# Binding a PqqD family protein through its strands and a helical groove

The most distinctive residue of this site is a tyrosine in one of the target's strands, where four different residues of the starting binder converge. The target is a PqqD family protein from Micrococcaceae; the family's best-known members carry a precursor peptide during synthesis of the cofactor PQQ. The binder is a 64-residue minibinder. The structures and binding effects described here are plausible, but all are computed and none is measured.

Target sequence: MDKWYRPSGIAFELCEEAVYVLDLRDLQGDLRPRALQGPAAAIWLTLGTVDSPCPELDLVKSVAEEYGMELHEIEGPALDFLRDLESAGLAERMHA

Starting binder sequence: SRFASQAEIAAGMSPEEREERKRRIVENLGSGKYIHDALGDSEDLSEEEKKRHRKPGEKLLSRL

Backbone model:
Amino acid sequence: MDKWYRPSGIAFELCEEAVYVLDLRDLQGDLRPRALQGPAAAIWLTLGTVDSPCPELDLVKSVAEEYGMELHEIEGPALDFLRDLESAGLAERMHA
Amino acid sequence: SRFASQAEIAAGMSPEEREERKRRIVENLGSGKYIHDALGDSEDLSEEEKKRHRKPGEKLLSRL
Repeated sequence: MDKWYRPSGIAFELCEEAVYVLDLRDLQGDLRPRALQGPAAAIWLTLGTVDSPCPELDLVKSVAEEYGMELHEIEGPALDFLRDLESAGLAERMHA
Repeated sequence: SRFASQAEIAAGMSPEEREERKRRIVENLGSGKYIHDALGDSEDLSEEEKKRHRKPGEKLLSRL
């Protein structure tokens, strides 16, 4: 089972049910703050750290519970979004 | 404003509205529509949404 974590070096700000993130590791590129809203913010905030990464199933269960959804209703889309975060450099996974 | 409980939000909805909300969550997570450029280049945002994101986005940049 994969475990997920927020890389160190990402600045963030919580405001009005959104999280705003900025990757400080890419100071030479386009520094573009991103907004994560609603369930996306919940997913990103549930990621672990490199020292204590969050098991994928625990992450998805937590978000499903928050939104009153069954696990099977949200698991697929949530995993797709985790891969989008990984592609954007905002989440990393650790294979177990 | 302030974070509201998702359970309280759902309790104010009809069964049909709750199902539509679930469908939107599934669709938007699956398509990546919940991740946007905070400073105004996001494709699917209304002008109100762009305005809401600008100040927190600028605040993050000021920390550089």

That tyrosine is the target's Y20. In the starting model, the binder's A38, H53, P56 and L60 all meet it, and H53 also hydrogen-bonds to it. Around it lie greasy strand residues such as V21 and L22. A second greasy patch, formed by the target's P39, I43, I74, P77 and F81, receives the binder's L29. Charged residues ring both patches: E13, E17, R32, E66 and E73. The binder answers with three helices and a short strand, whose H36 pairs backbone to backbone with the target's A35.

Each mutant below is compared with the working design, meaning the best binder so far.

## D37L

D37 sits in the binder's short strand and forms a salt bridge with the target's R32. The replacement swaps its negative charge for a greasy side chain. For D37L, binding to the target is predicted to hold steady, so the working design stays as it is. L37 still lies against R32, without the charge pairing. A reasonable inference is that contact along the arginine's carbon chain makes up for the lost salt bridge.

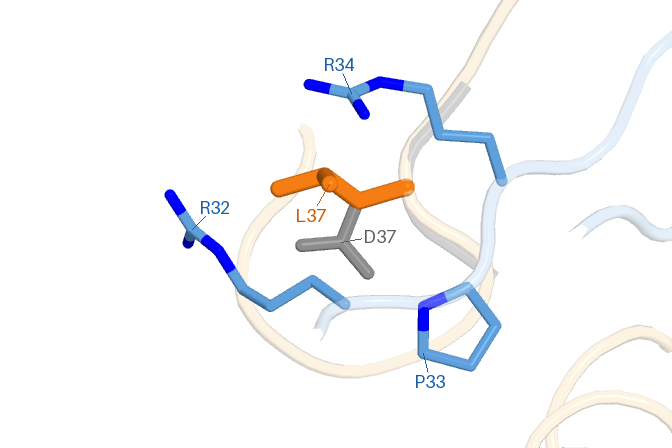
Close-up of D37L, with the old side chain in gray, the new one in orange and the target's R32, P33 and R34 in blue. Each close-up shows one of several predicted models, with close polar atoms joined by dashes; the discussion ignores those that don't recur across predictions.

## D37E

The same residue is now lengthened with its charge kept; D37 again starts from its salt bridge to R32. The D37E variant of the binder is predicted to keep its affinity, and the working design is unchanged. E37 holds the salt bridge and also rests against R32. The likely reason is simple: the charge is the same, and the extra length is tolerated.

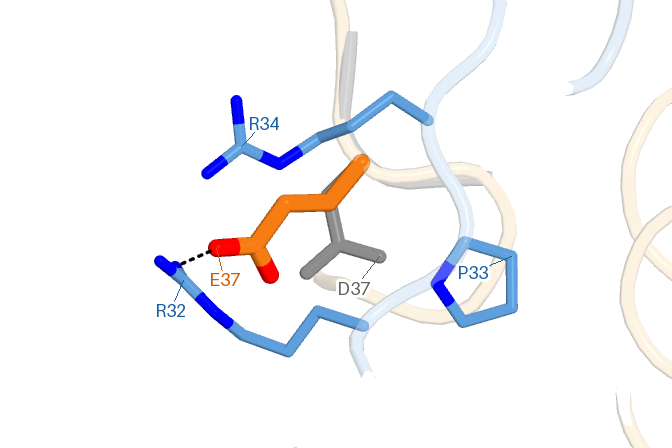
Close-up of D37E beside the target's R32, P33 and R34.

## F3Y, Y34V and L60Y

Three replacements come together. F3, in helix 1, leans on the target's E17. Y34, in a loop, pairs through its backbone with Q37 and covers P39 and A40. L60, in helix 3, reaches A11, F12, E13, Y20, V21 and L22. The triple mutant's predicted binding falls far below that of the working design, which stands. The model does not settle on a placement for this binder, so there are no new contacts to read. The loss cannot be assigned to any one replacement, though L60 has the most contacts to lose.

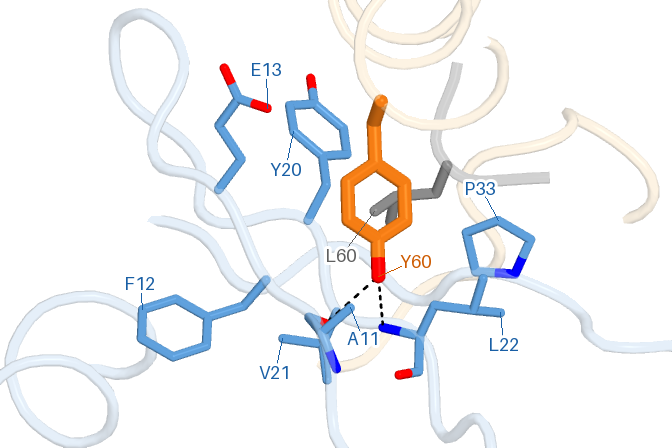
Close-up of L60Y, one of the three replacements, near the target's F12, E13, Y20, V21 and L22.

## K22L

K22, in helix 2, lies over the target's M69 and forms a salt bridge with E73. If K22L were made, binding of this binder to the target would probably be severely compromised, so lysine stays. Again the model finds no reliable placement. The inference is that a greasy side chain suits this partly charged edge poorly, but without a dependable pose the contacts cannot confirm it.

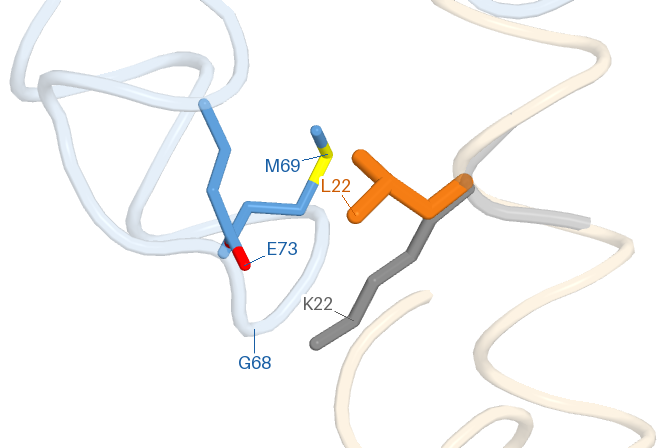
Close-up of K22L near the target's G68, M69 and E73.

## L39M

L39, in the loop after the binder's strand, rests on the target's P33. The replacement exchanges one greasy side chain for another of similar size. L39M — predicted call: no difference. The working design is kept. M39 sits on P33 just as leucine does, which probably explains the result.

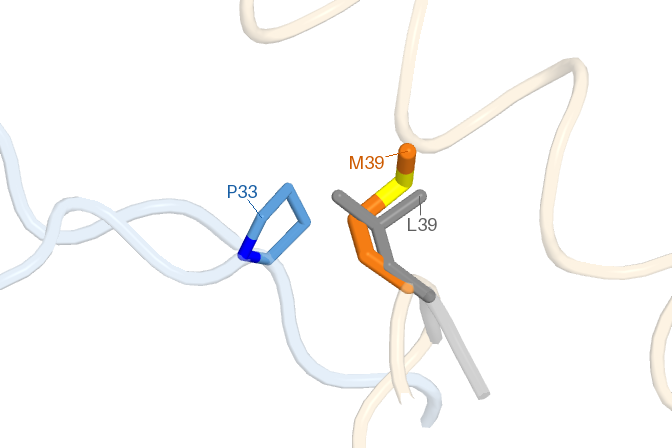
Close-up of L39M against the target's P33.

## F3N

F3 is tested alone here, with a polar side chain in place of the aromatic ring that leans on E17. For F3N, binding to the target is expected to stay level, and the working design does not change. N3 makes no lasting contact with the target, while the binder's D37 now also lies against R32. It seems that the ring's contact with E17 contributes little.

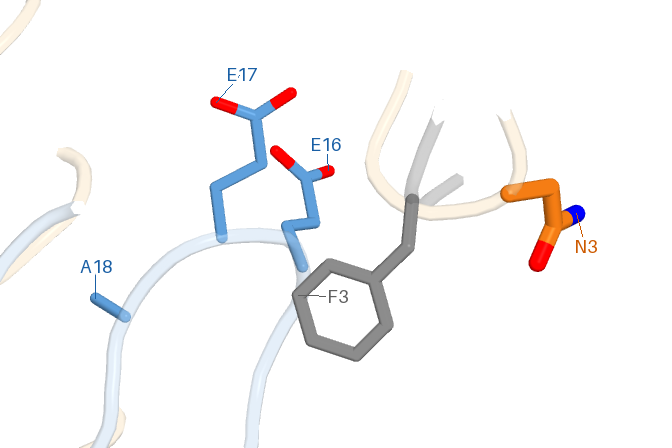
Close-up of F3N near the target's E16, E17 and A18.

## A4S

A4, also in helix 1, hydrogen-bonds to E17 through its backbone. The replacement adds a small polar group. The A4S variant of the binder keeps its affinity in the prediction, and alanine remains in the working design. S4 only grazes E17 and the backbone hydrogen bond is gone, while the binder's R2 gains a salt bridge with E66. That new charge pairing may offset the loss.

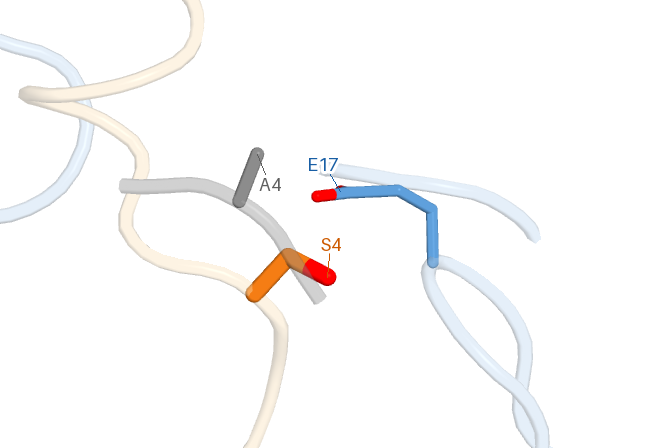
Close-up of A4S beside the target's E17.

## R21I, D37E and L61K

R21, in helix 2, lies against the target's Y67. D37 has its salt bridge with R32, and L61, in helix 3, covers P33. All three are replaced at once. This mutant's modelled binding is far weaker than that of the working design, which carries on unaltered. No trustworthy placement emerges. Since D37E alone is predicted to be harmless, suspicion falls on R21I, L61K or the combination, and nothing here separates them.

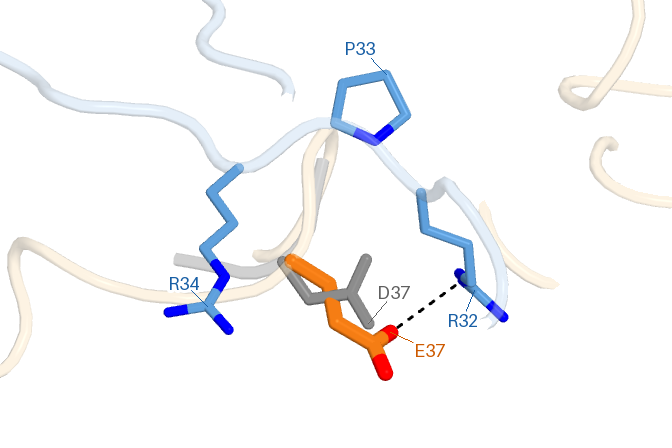
Close-up of D37E, one of the three replacements, near the target's R32, P33 and R34.

## L60A

L60 is now tested alone. The replacement trims the leucine that spans A11, F12, E13, Y20, V21 and L22 down to a single methyl group. If L60A were made, binding to the target would probably be compromised, though less drastically than in the mutant before it. Leucine stays. The model gives no firm placement, but the size of the change suggests a reason: alanine is too small to cover this greasy strand surface.

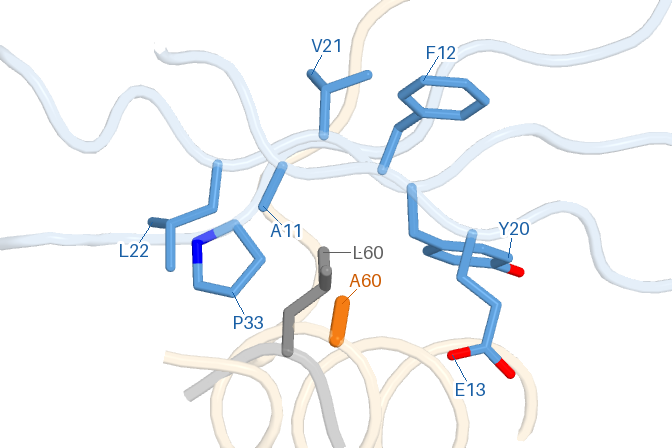
Close-up of L60A near the target's A11, F12, Y20, V21 and L22.

## I35M

I35 sits in the binder's strand and touches the target's R34, L36 and F81. The replacement trades a branched greasy side chain for a longer, unbranched one. I35M — predicted call: better. M35 is carried forward into the working design. It meets the same three residues as isoleucine did, so the contacts do not explain the gain. A better fit of the more flexible side chain is possible, but only a guess.

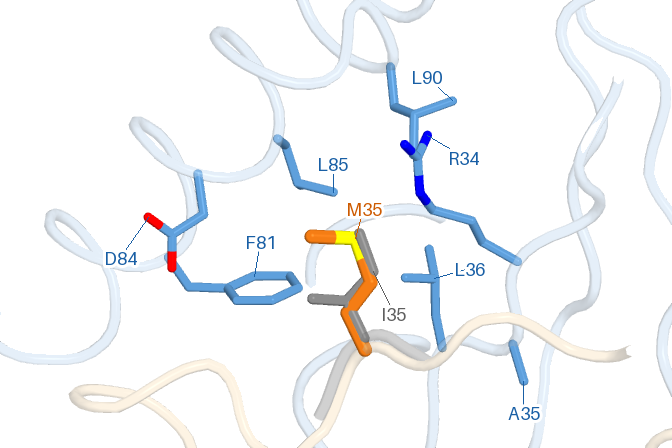
Close-up of I35M among the target's R34, L36, F81 and D84.

## V26A

V26, in helix 2, rests on the target's P77. The replacement shortens it. For V26A, predicted binding is steady, and valine stays for now. A26 only skims E73 and P77, while K22 now also lies against E73. Valine's contact with P77 is probably too small to matter much.

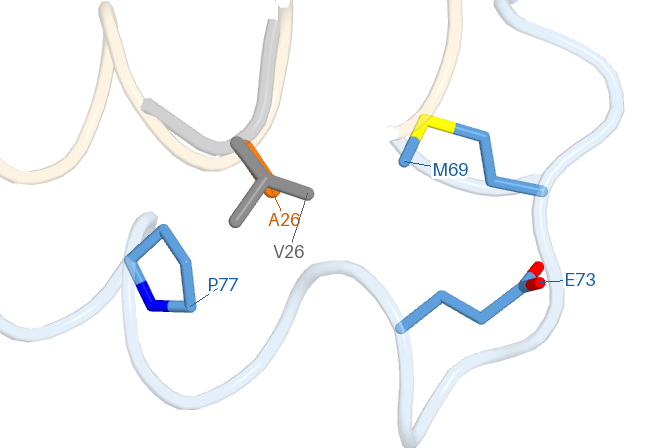
Close-up of V26A near the target's M69, E73 and P77.

## K22R

Here K22, over M69 and paired with E73, gives way to another positively charged residue. The K22R variant of the binder is computed to keep its affinity, so the working design retains lysine. R22 covers M69 and forms the same salt bridge with E73. With charge and contacts both preserved, the result is unsurprising.

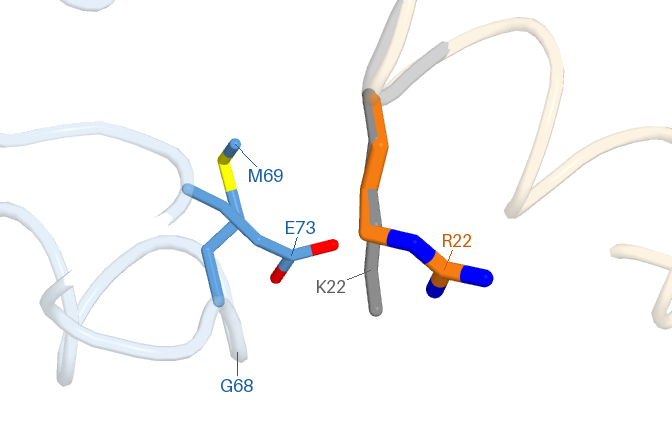
Close-up of K22R near the target's G68, M69 and E73.

## L29R

L29, in helix 2, fills the greasy patch made by the target's P39, I43, I74, P77, A78 and F81. The replacement puts a long, positively charged side chain there. The L29R mutant is predicted to bind far worse than the working design, which is unchanged. R29 moves to G76, P77 and D80 and gains a salt bridge with D80, while K22 loses its own with E73. The inference is that one new charge pairing cannot repay the loss of a greasy side chain from a greasy patch.

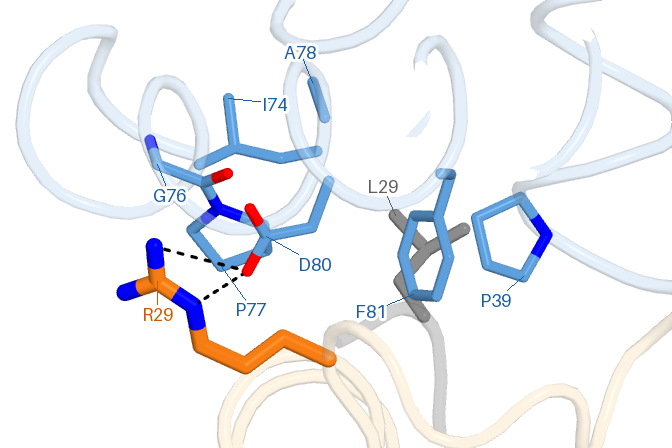
Close-up of L29R among the target's P39, I74, P77, D80 and F81.

## H53K, K59H and L64F

Three replacements fall toward the binder's C-terminal end. H53 hydrogen-bonds to Y20 and covers Y20, A35 and Q37. K59 forms a salt bridge with E13, and L64 touches L22 and L31. If all three were made, binding would probably be compromised, so none is adopted. None of the new side chains keeps a steady contact, and P56 and L60 also lose part of their grip on the strands. The contacts fit a weaker interface, but do not show which replacement is responsible.

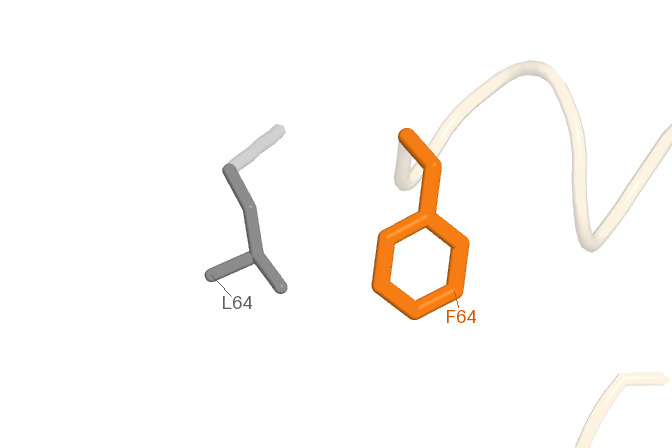
Close-up of L64F, one of the three replacements, with the old binder laid onto the new pose and no target residue near enough to be drawn.

## I25Y, L39Y and L60Y

Three greasy side chains become tyrosines. I25, in helix 2, covers P39, Y67 and M69; L39 sits on P33; L60 spans the strands around Y20. I25Y with L39Y and L60Y — predicted call: much worse. The working design stands. No dependable placement comes out of the model. Larger, more polar rings may fit these greasy contacts badly, but the three cannot be told apart.

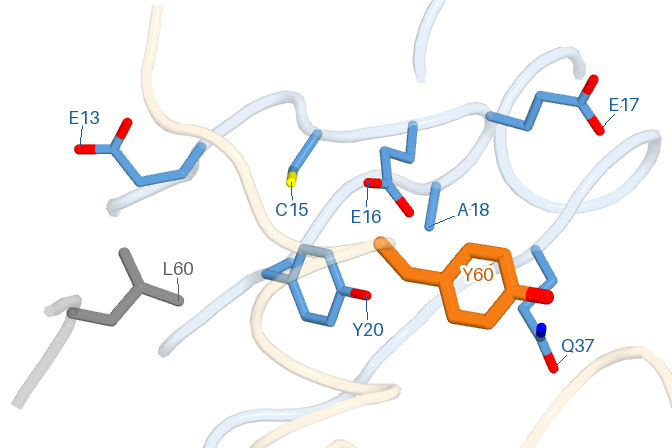
Close-up of L60Y, one of the three replacements, laid onto the earlier design's pose near the target's E13, C15, E16 and Y20.

## P56E

P56, in helix 3, lies against the target's C15 and Y20. The replacement introduces a longer, negatively charged side chain. For P56E, binding to the target is predicted to be higher, and E56 joins the working design. It touches the same C15 and Y20. Elsewhere L39 reaches R32 and L61 reaches L22, while K59 and L60 let go of E13. These shifts point both ways, so the contacts leave the gain unexplained.

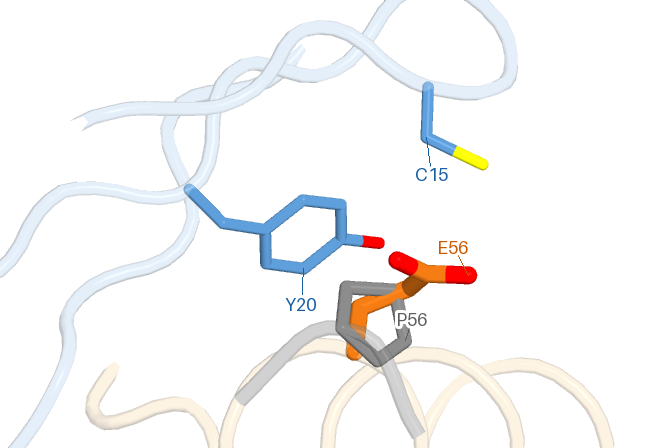
Close-up of P56E against the target's C15 and Y20.

## K22D, V26A and L64I

Three replacements arrive together. K22 has its salt bridge with E73, V26 rests on P77, and L64, at the binder's end, touches L22. The triple variant of the binder gains affinity in the prediction, and all three replacements are carried forward. D22 still covers M69 but now places like charge near E73, and A26 only skims its neighbors. I64 reaches L22, L24 and L27. Its wider greasy contact may help, but the credit cannot be divided. V26A alone was predicted to change nothing.

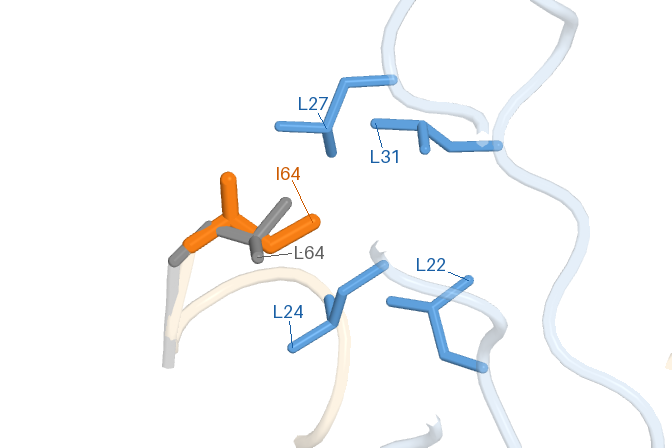
Close-up of L64I, one of the three replacements, near the target's L22, L24, L27 and L31.

## D37S

In the current working design, D37 makes only slight contact with R32 and P33. The replacement is smaller and uncharged. The D37S mutant's predicted binding is below that of the working design, and aspartate stays. S37 touches P33 and R34 lightly and no longer meets R32. Serine may simply be too short, since leucine and glutamate, both longer, kept contact with R32 in an earlier version of the binder.

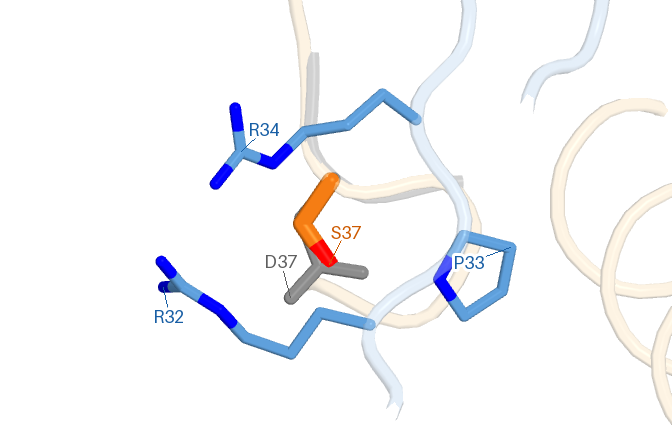
Close-up of D37S near the target's R32, P33 and R34.

## The final design

The best design overall carries K22D, V26A, I35M, P56E and L64I, and is predicted to bind far better than the starting binder.

Final binder sequence: SRFASQAEIAAGMSPEEREERDRRIAENLGSGKYMHDALGDSEDLSEEEKKRHRKEGEKLLSRI

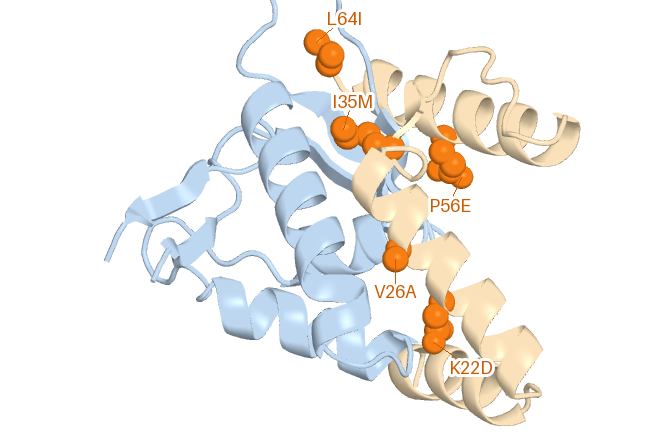
The whole final complex, with the target in pale blue, the binder in pale orange and the side chains that differ from the start as orange spheres.

## What this target wants from a binder

The predictions favor greasy side chains at two places above all. Position 29 should fill the patch formed by the target's P39, I43, I74, P77, A78 and F81, and a charge there is to be avoided even when it finds a partner. Position 60 should cover Y20, V21 and L22 with something the size of leucine. Alanine appears too small, and tyrosine appears only in losing combinations.

At position 35, beside L36 and F81, methionine is favored over isoleucine. At position 39, leucine and methionine serve equally well against P33. At position 64, isoleucine belongs to a winning combination and phenylalanine to a losing one, so the preference for a compact greasy side chain there is tentative.

Polar positions call for more care. Next to M69 and E73, position 22 accepts lysine or arginine, and aspartate within a successful trio, but not leucine. A salt bridge with E73 therefore does not seem essential, while a greasy residue looks risky. Position 56 favors glutamate over proline beside C15 and Y20. Position 37 tolerates several side chains that can reach R32, but serine looks too small.

H53 keeps its hydrogen bond to Y20 in the final model and is best left alone, although its replacement was tried only in company. Positions 3, 4 and 26 look forgiving, which makes them sensible places to adjust other properties of the binder.